Nanobody variants against a plant glycosyltransferase

The target is a core-2/I-branching beta-1,6-N-acetylglucosaminyltransferase family protein from flowering plants (Mesangiospermae), possibly a single domain of it: MFLTRGPLPLLPLWERFFKGHGKYFSIYVHTDPGYVLNVSSGSPFYGSVLLLDAERRLLANALLEFSNERFILLSESCIPVYNFKTVYNYLVHSGHGFVEAYDDPSRYGRGRYNRRMLPYIWVRQWRKGSQWFEMQRALAAYVVSDTKYHKLFKKYCTPACYPDEHFLPTFINMFHGSMNSNRTVTWVDWSLGGPHPATYSAVNITEGLIQSIRMNQTLCSYNSGVTPICHLFARKFDASALQPLLNLTSRVMEF

The starting binder is a 119-residue nanobody: QGQLVESGGGLVQPGGSLRLSCADAGSTSQGYANAWYRQAPGKERELVARILSGGVIFYADFVKGRFTISRDNAKSTLYLQMNSLKPEDTAMYYCARGHQIRPGAPLYWGQGTRVTVSA

Co-folded model of the target and the binder:
């Protein structure tokens, strides 16, 4: 699932990633109303654009295809850092969703909690996490079928509350925590501080950067054990990064 | 909250060199990036150089190969080697630590060390 404003500037990278795997994926793209994604009939993106307004509608449409087992949210600035076969096997064999959820005591976490959520949500249940989630079918169905907590967030998580960072972490932690790993598989660099992640341009794209995202000294939970593979995707890459990334595909990401 | 302590600032002539150090008890934590920032009087704080938890390095364009960031993980110390110093490099220099993966996490700052480059 791709959440975009319209253009997909990294489309040739994704087309190479998907090439030869057409039986194992479905693509759903959210764009601004009236935008037309221009792709050839041979592209896996052909006919993928939906008239949508939110992540919830993307997820609901993807659930209508019964063969879809895993659901990933990506932006126009995301890249894969592994090949399709690695990503597919990693996700399909996971017993858990990949929705980041943690208790942040700062003004960017608990400071966004509204006491009017009482008695339904207590501050100790309030969680924060990445917008960029991945989940199994059962968890996705629970998320889409909820109306009570979704309405509560629409009413009281406003205006500077960021429901895209709080709804899923909070809801899943309250009701479906055993189905979730509490981590995202999408790497984002927040180390510059402030309200925006780092954006990597052409001059920043090196084998060393991509390998540092793929190879981490930290072990992550995976099913009943641990894995050194913590991230399958990375964000945020601008349009200028396309050609340097294409030059790395066969050697680094192996696609 | 761990304290970052900068040292090695001072007065230097144009073309001179200084080595800044930052003692950082938190630099042993994985998932953190380190950086040097500077702030000249009446200007906003600007990034000089940063090093990611995986060792990847970025420099501001104005550095132009004159400065080198490094990190000694065994000593929990960040360095900035500054060569070919110019009067325009006169500023308060700050060491920073940022959480690499958590949005809105605060940067941890030192109190700064002053660098003055004057003829």

The site centres on a target loop running from D189 to G193. The binder's CDR3 lies along it, while CDR2 reaches it through R50 and touches target Y200 and N204 through F58. Residues are numbered sequentially along each chain, not by an antibody scheme. All structures and outcomes here are computed predictions, untested by experiment. Each mutant is made from, and compared with, the best design so far, called the baseline.

Q: Is I101Q an improvement over the starting design?

A: Yes, a predicted improvement. In CDR3, isoleucine only grazes target V188 and W190, whereas glutamine rests against target W187. Binder Q100 also gains a hydrogen bond to target D189, though it leaves target S191, and binder Q30 loses its bond to target Q217. A closer fit around the target's strand may outweigh those losses. I101Q is kept.

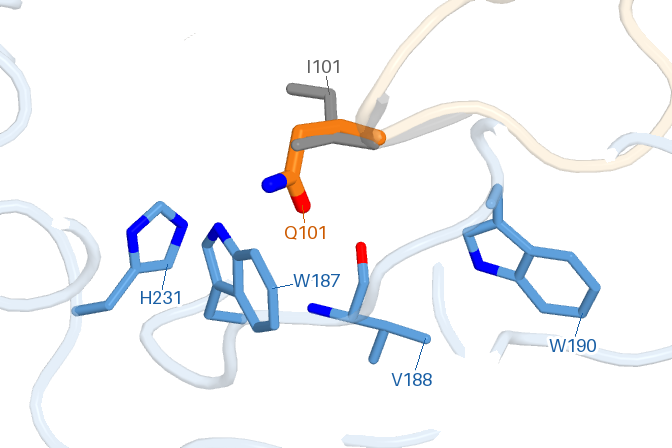
I101Q, with the old side chain gray, the new one orange, and target W187, V188, W190 and H231 blue. In every panel, a dashed line is a polar contact in that particular model; the description keeps to bonds found in a majority of the models.

Q: Is it true, as my colleague thinks, that V56Y binds more poorly than the baseline?

A: No, it is predicted to bind more strongly. Valine at this CDR2 position touches target L209. Tyrosine keeps that contact, extends to target G208 and hydrogen-bonds to target T206, while binder Q100 gains contact with target W187. A ring with a polar tip seems to suit this meeting of helix and loop. V56Y joins the baseline.

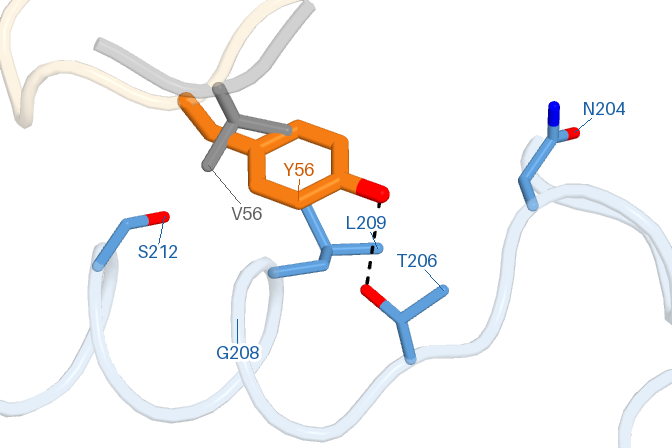
V56Y with target T206, G208 and L209.

Q: How is binding affected by R50F?

A: Negatively, and by a large predicted margin. The CDR2 arginine forms a salt bridge with target D189, hydrogen-bonds to S191 and lies against L192. Phenylalanine can make neither polar interaction, which is the likely cause, although the mutant cannot be placed reliably on the target. R50 stays.

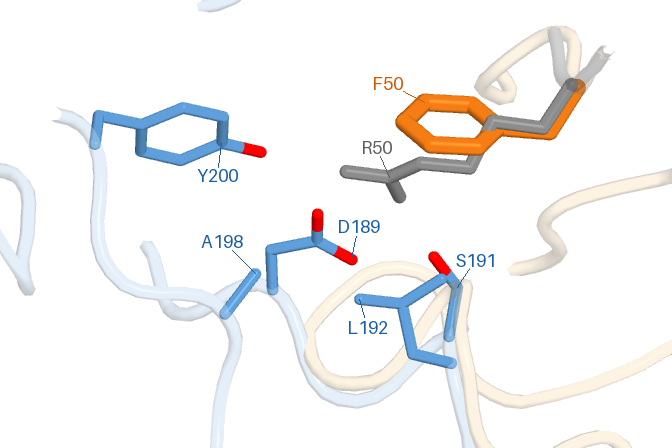
R50F laid onto the baseline's pose, with target D189, S191 and L192.

Q: Does Q100D bind the target more tightly than the baseline?

A: No; modelled binding is far weaker. The CDR3 glutamine touches target W187 and hydrogen-bonds to D189. Aspartate keeps the backbone bond to target W190 and touches S191, but loses both of those contacts, plausibly because its charge repels D189. Bonds from binder Q30 and H99 to target T218 and S191 also go. Q100 stays.

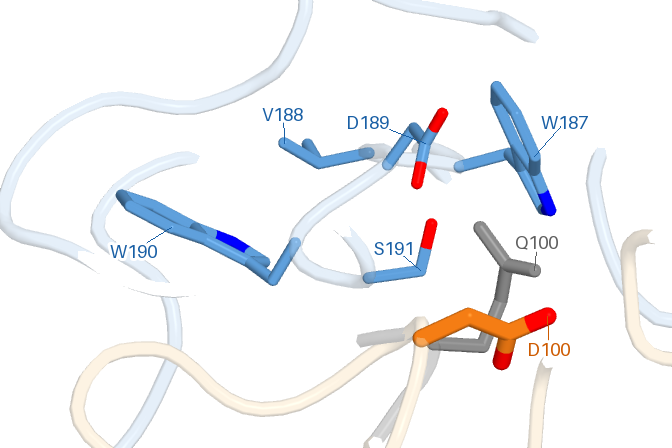
Q100D with target W187, D189, W190 and S191.

Q: Is L52K+R102W an improvement over the baseline?

A: No, it is predicted to be a large step backward. Binder L52 in CDR2 sits against target W187, and binder R102 in CDR3 against target Y102. The mutant has no dependable pose. Burying lysine's charge could be costly, as could fitting a bulky tryptophan, but the effects cannot be separated. Neither edit is kept.

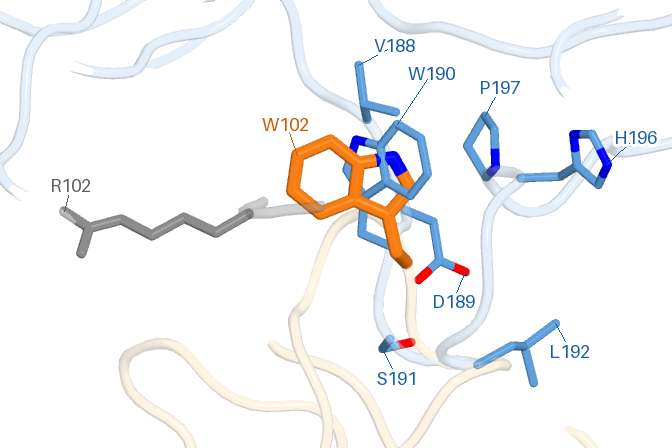
R102W laid onto the baseline's pose, with target W190, H196 and P197.

Q: Is my colleague right that R102E+L107P binds more poorly than the baseline?

A: Yes, far more poorly in the prediction. Glutamate reverses the charge at binder position 102, loses target Y102 and only brushes W190. Further along CDR3, proline keeps leucine's contact with target G193 but not L192. Binder Q30 also loses its bond to target T218. Either edit could be responsible, and both are dropped.

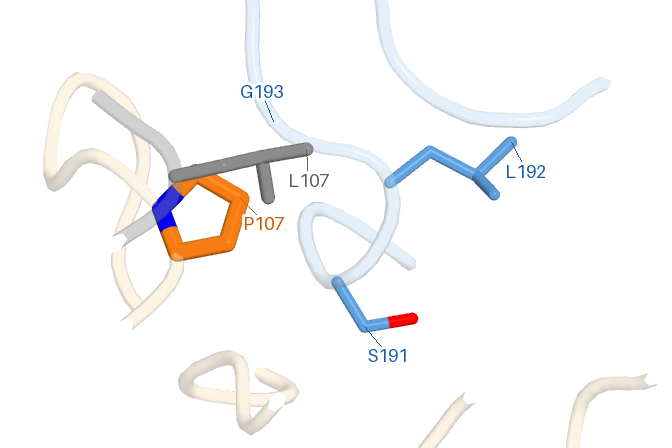
L107P with target S191, L192 and G193.

Q: How is binding affected by G54Y+Q101L?

A: Negatively, with a large computed loss. In CDR2, glycine scarcely reaches target S212, while tyrosine touches it and hydrogen-bonds to N216. However, binder Q101 in this baseline hydrogen-bonds to the backbone of target T186 and V188, which leucine's side chain cannot do, though it still meets W187. Binder Q100 and L107 also lose contact with target W187 and L192. The missing hydrogen bonds are a plausible cause, but the tyrosine may contribute. The baseline stands.

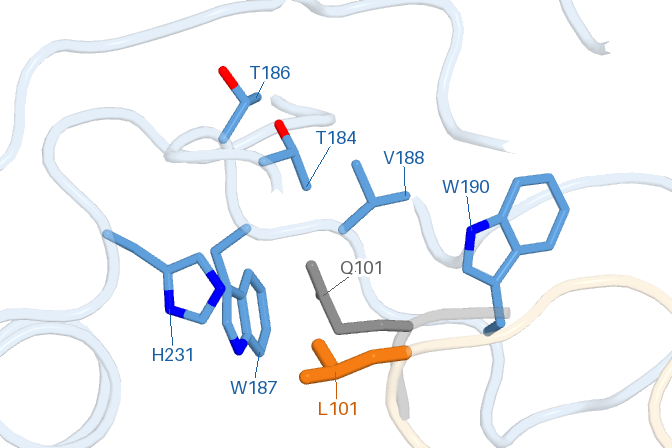
Q101L with target T186, W187 and V188.

Q: Does H99L bind more tightly than the baseline?

A: No; binding is predicted to be weaker. The CDR3 histidine pairs backbone to backbone with target S191, whereas leucine merely skims W190. Binder Q100 loses its bond to target D189, and binder Q30 leaves target T218. Since leucine has the same backbone groups, the side chain may matter by positioning the loop. H99 stays.

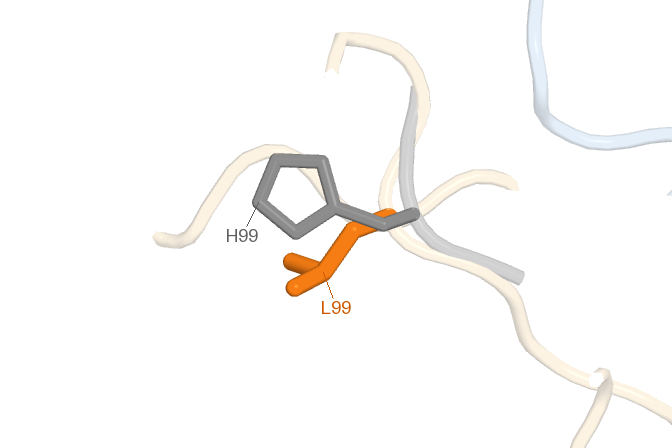
H99L, with no target residue near enough to be drawn.

Q: Is P103R+G104M an improvement over the baseline?

A: Yes, predicted binding improves. Like proline, arginine touches target W190 and makes a backbone hydrogen bond to K128. It adds a salt bridge with target E165 and both touches and hydrogen-bonds to P195. Where glycine hardly reaches target Y108, methionine lies against Y108, G194 and P195 and pairs with the backbone of G194. Binder Q101 gains a backbone bond to target W190, while binder Q30 loses its bond to target T218. CDR3 appears to fill the site more fully, though neither edit can take sole credit. Both join the baseline.

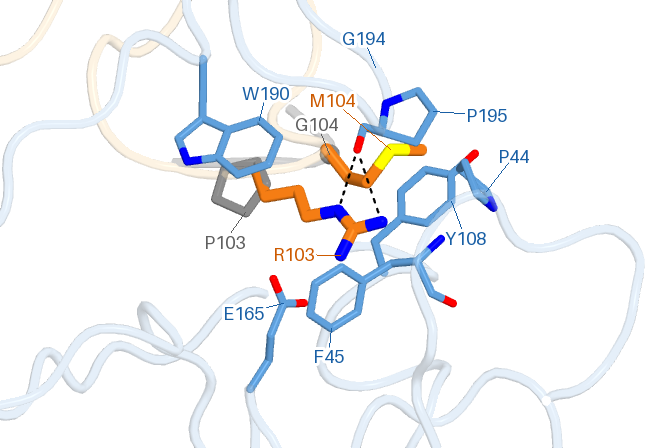
P103R+G104M with target Y108, E165, W190, G194 and P195.

Q: My colleague thinks R103S binds more poorly than the baseline. Is that true?

A: No, modelled binding is comparable. Serine gives up the salt bridge and target P195, but hydrogen-bonds to target K128 and E165 and still touches W190. Backbone bonds from binder Q101 and M104 to target W190 and G194 also lapse. The salt bridge seems dispensable when a small polar group bonds in its place. R103 stays.

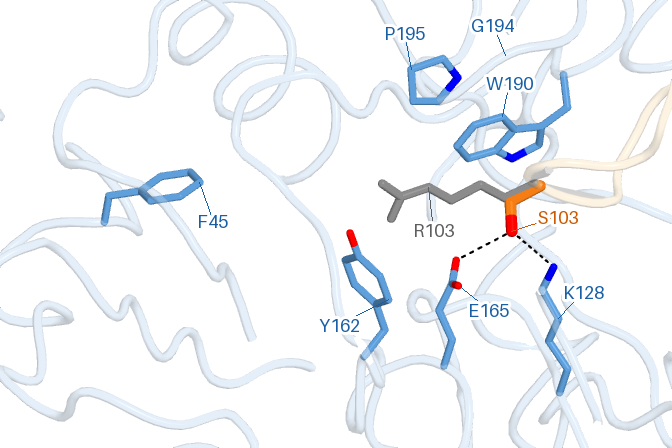
R103S with target K128, E165, W190 and P195.

Q: How is binding affected by R103K?

A: It isn't, really, according to the prediction. Lysine retains the salt bridge with target E165, the backbone bond to K128 and contact with W190 and P195. It lacks arginine's hydrogen bond to P195, but one long, positive side chain apparently substitutes for the other. The baseline is unchanged.

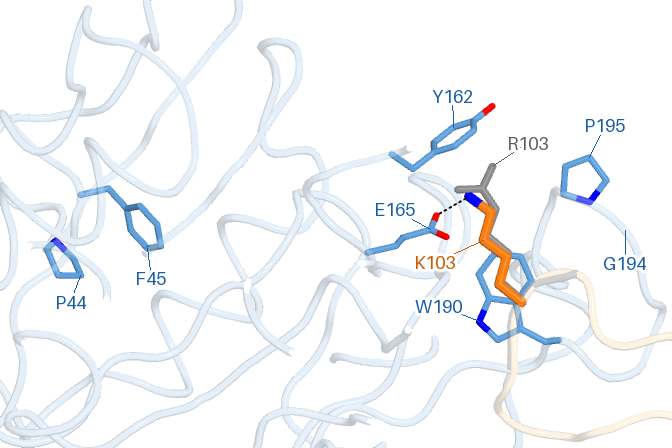
R103K with target E165, W190 and P195.

Q: Does G98R bind more tightly than the baseline?

A: No, computed binding is essentially unchanged. The CDR3 glycine has only a glancing contact with target S191. Arginine hydrogen-bonds to the backbone of target S191 and L192 and touches G193. Yet binder H99 and Q100 lose their bonds to target S191 and D189, and binder Q30 leaves target T218, so gains and losses may cancel. G98 stays.

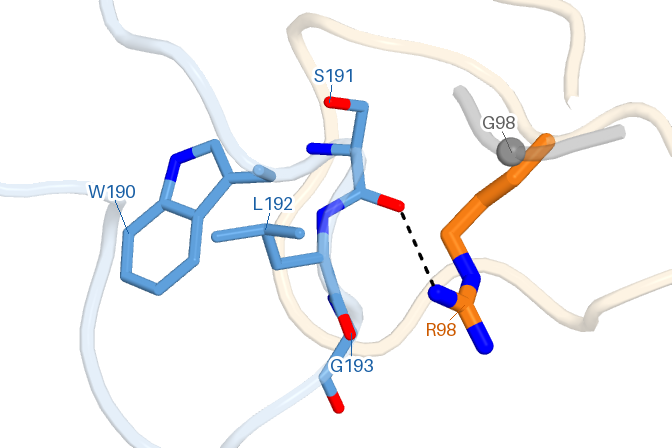
G98R with target S191, L192 and G193.

Q: Is Y56P+R103Y an improvement over the baseline?

A: No, predicted binding falls sharply, and no trustworthy pose emerges. Proline cannot reproduce binder Y56's hydrogen bond to target T206, offers less surface to G208 and L209, and may distort CDR2. Tyrosine at 103 cannot form a salt bridge with target E165, but neither can the tolerated serine, so any harm there more likely comes from bulk. The edits are not separated, and neither is kept.

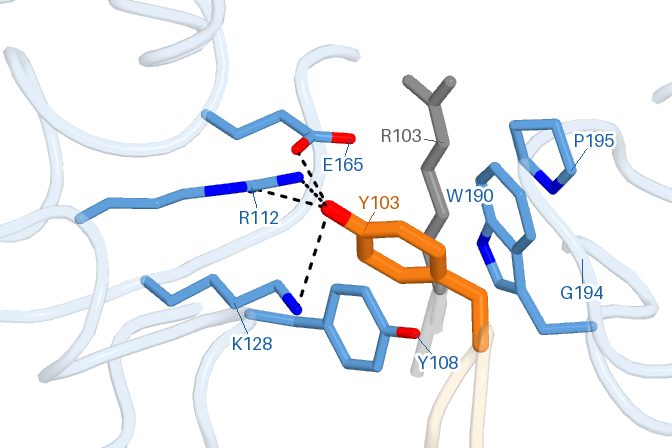
R103Y laid onto the baseline's pose, with target K128, E165 and W190.

Q: Does L52Y bind more poorly than the baseline, as my colleague suspects?

A: Yes, it is expected to bind much more poorly. Leucine rests on target W187, while tyrosine instead touches and hydrogen-bonds to D189. Binder R50 loses its salt bridge with target D189 and its bond to S191, and binder Y56 loses its bond to target T206. The larger ring seems to displace its CDR2 neighbours. L52 stays.

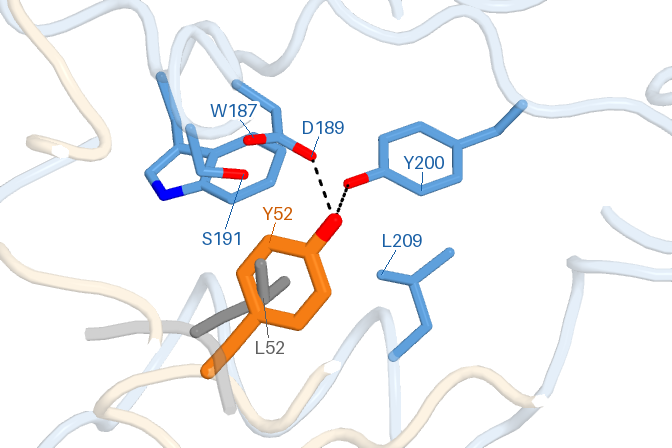
L52Y with target W187, D189 and S191.

The best design, I101Q+V56Y+P103R+G104M, has a confidently modelled interface and is predicted to bind far better than the start: QGQLVESGGGLVQPGGSLRLSCADAGSTSQGYANAWYRQAPGKERELVARILSGGYIFYADFVKGRFTISRDNAKSTLYLQMNSLKPEDTAMYYCARGHQQRRMAPLYWGQGTRVTVSA

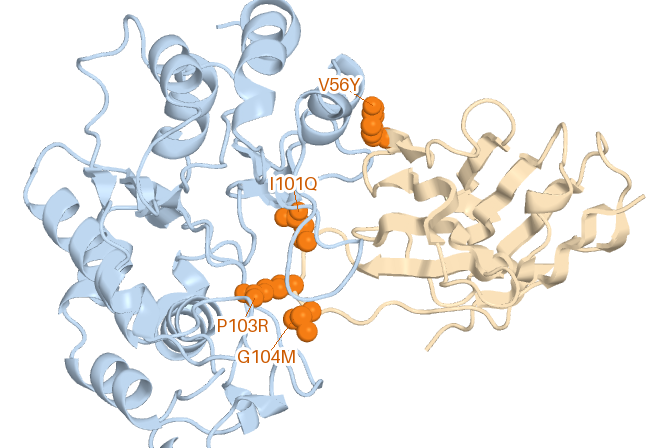
The whole final complex, with the target pale blue, the binder pale orange and the side chains that differ from the start as orange spheres.

The predictions favor a binder whose CDR3 follows the target's strand and loop from T186 to P195. That means histidine at binder position 99 and neutral, hydrogen-bonding glutamines at 100 and 101. Arginine, lysine and serine serve about equally at 103, facing target E165, when methionine occupies 104. In CDR2, they favor arginine at 50 for target D189, leucine at 52 for target W187 and tyrosine at 56 for target T206 and L209. Binder R102 and L107 are best retained, though the evidence comes only from paired edits.

The predictions disfavor an acid at binder position 100, leucine at 99, phenylalanine at 50 and tyrosine at 52. New contacts appear to bring no benefit when they cost the binder its existing bonds to target D189 and S191.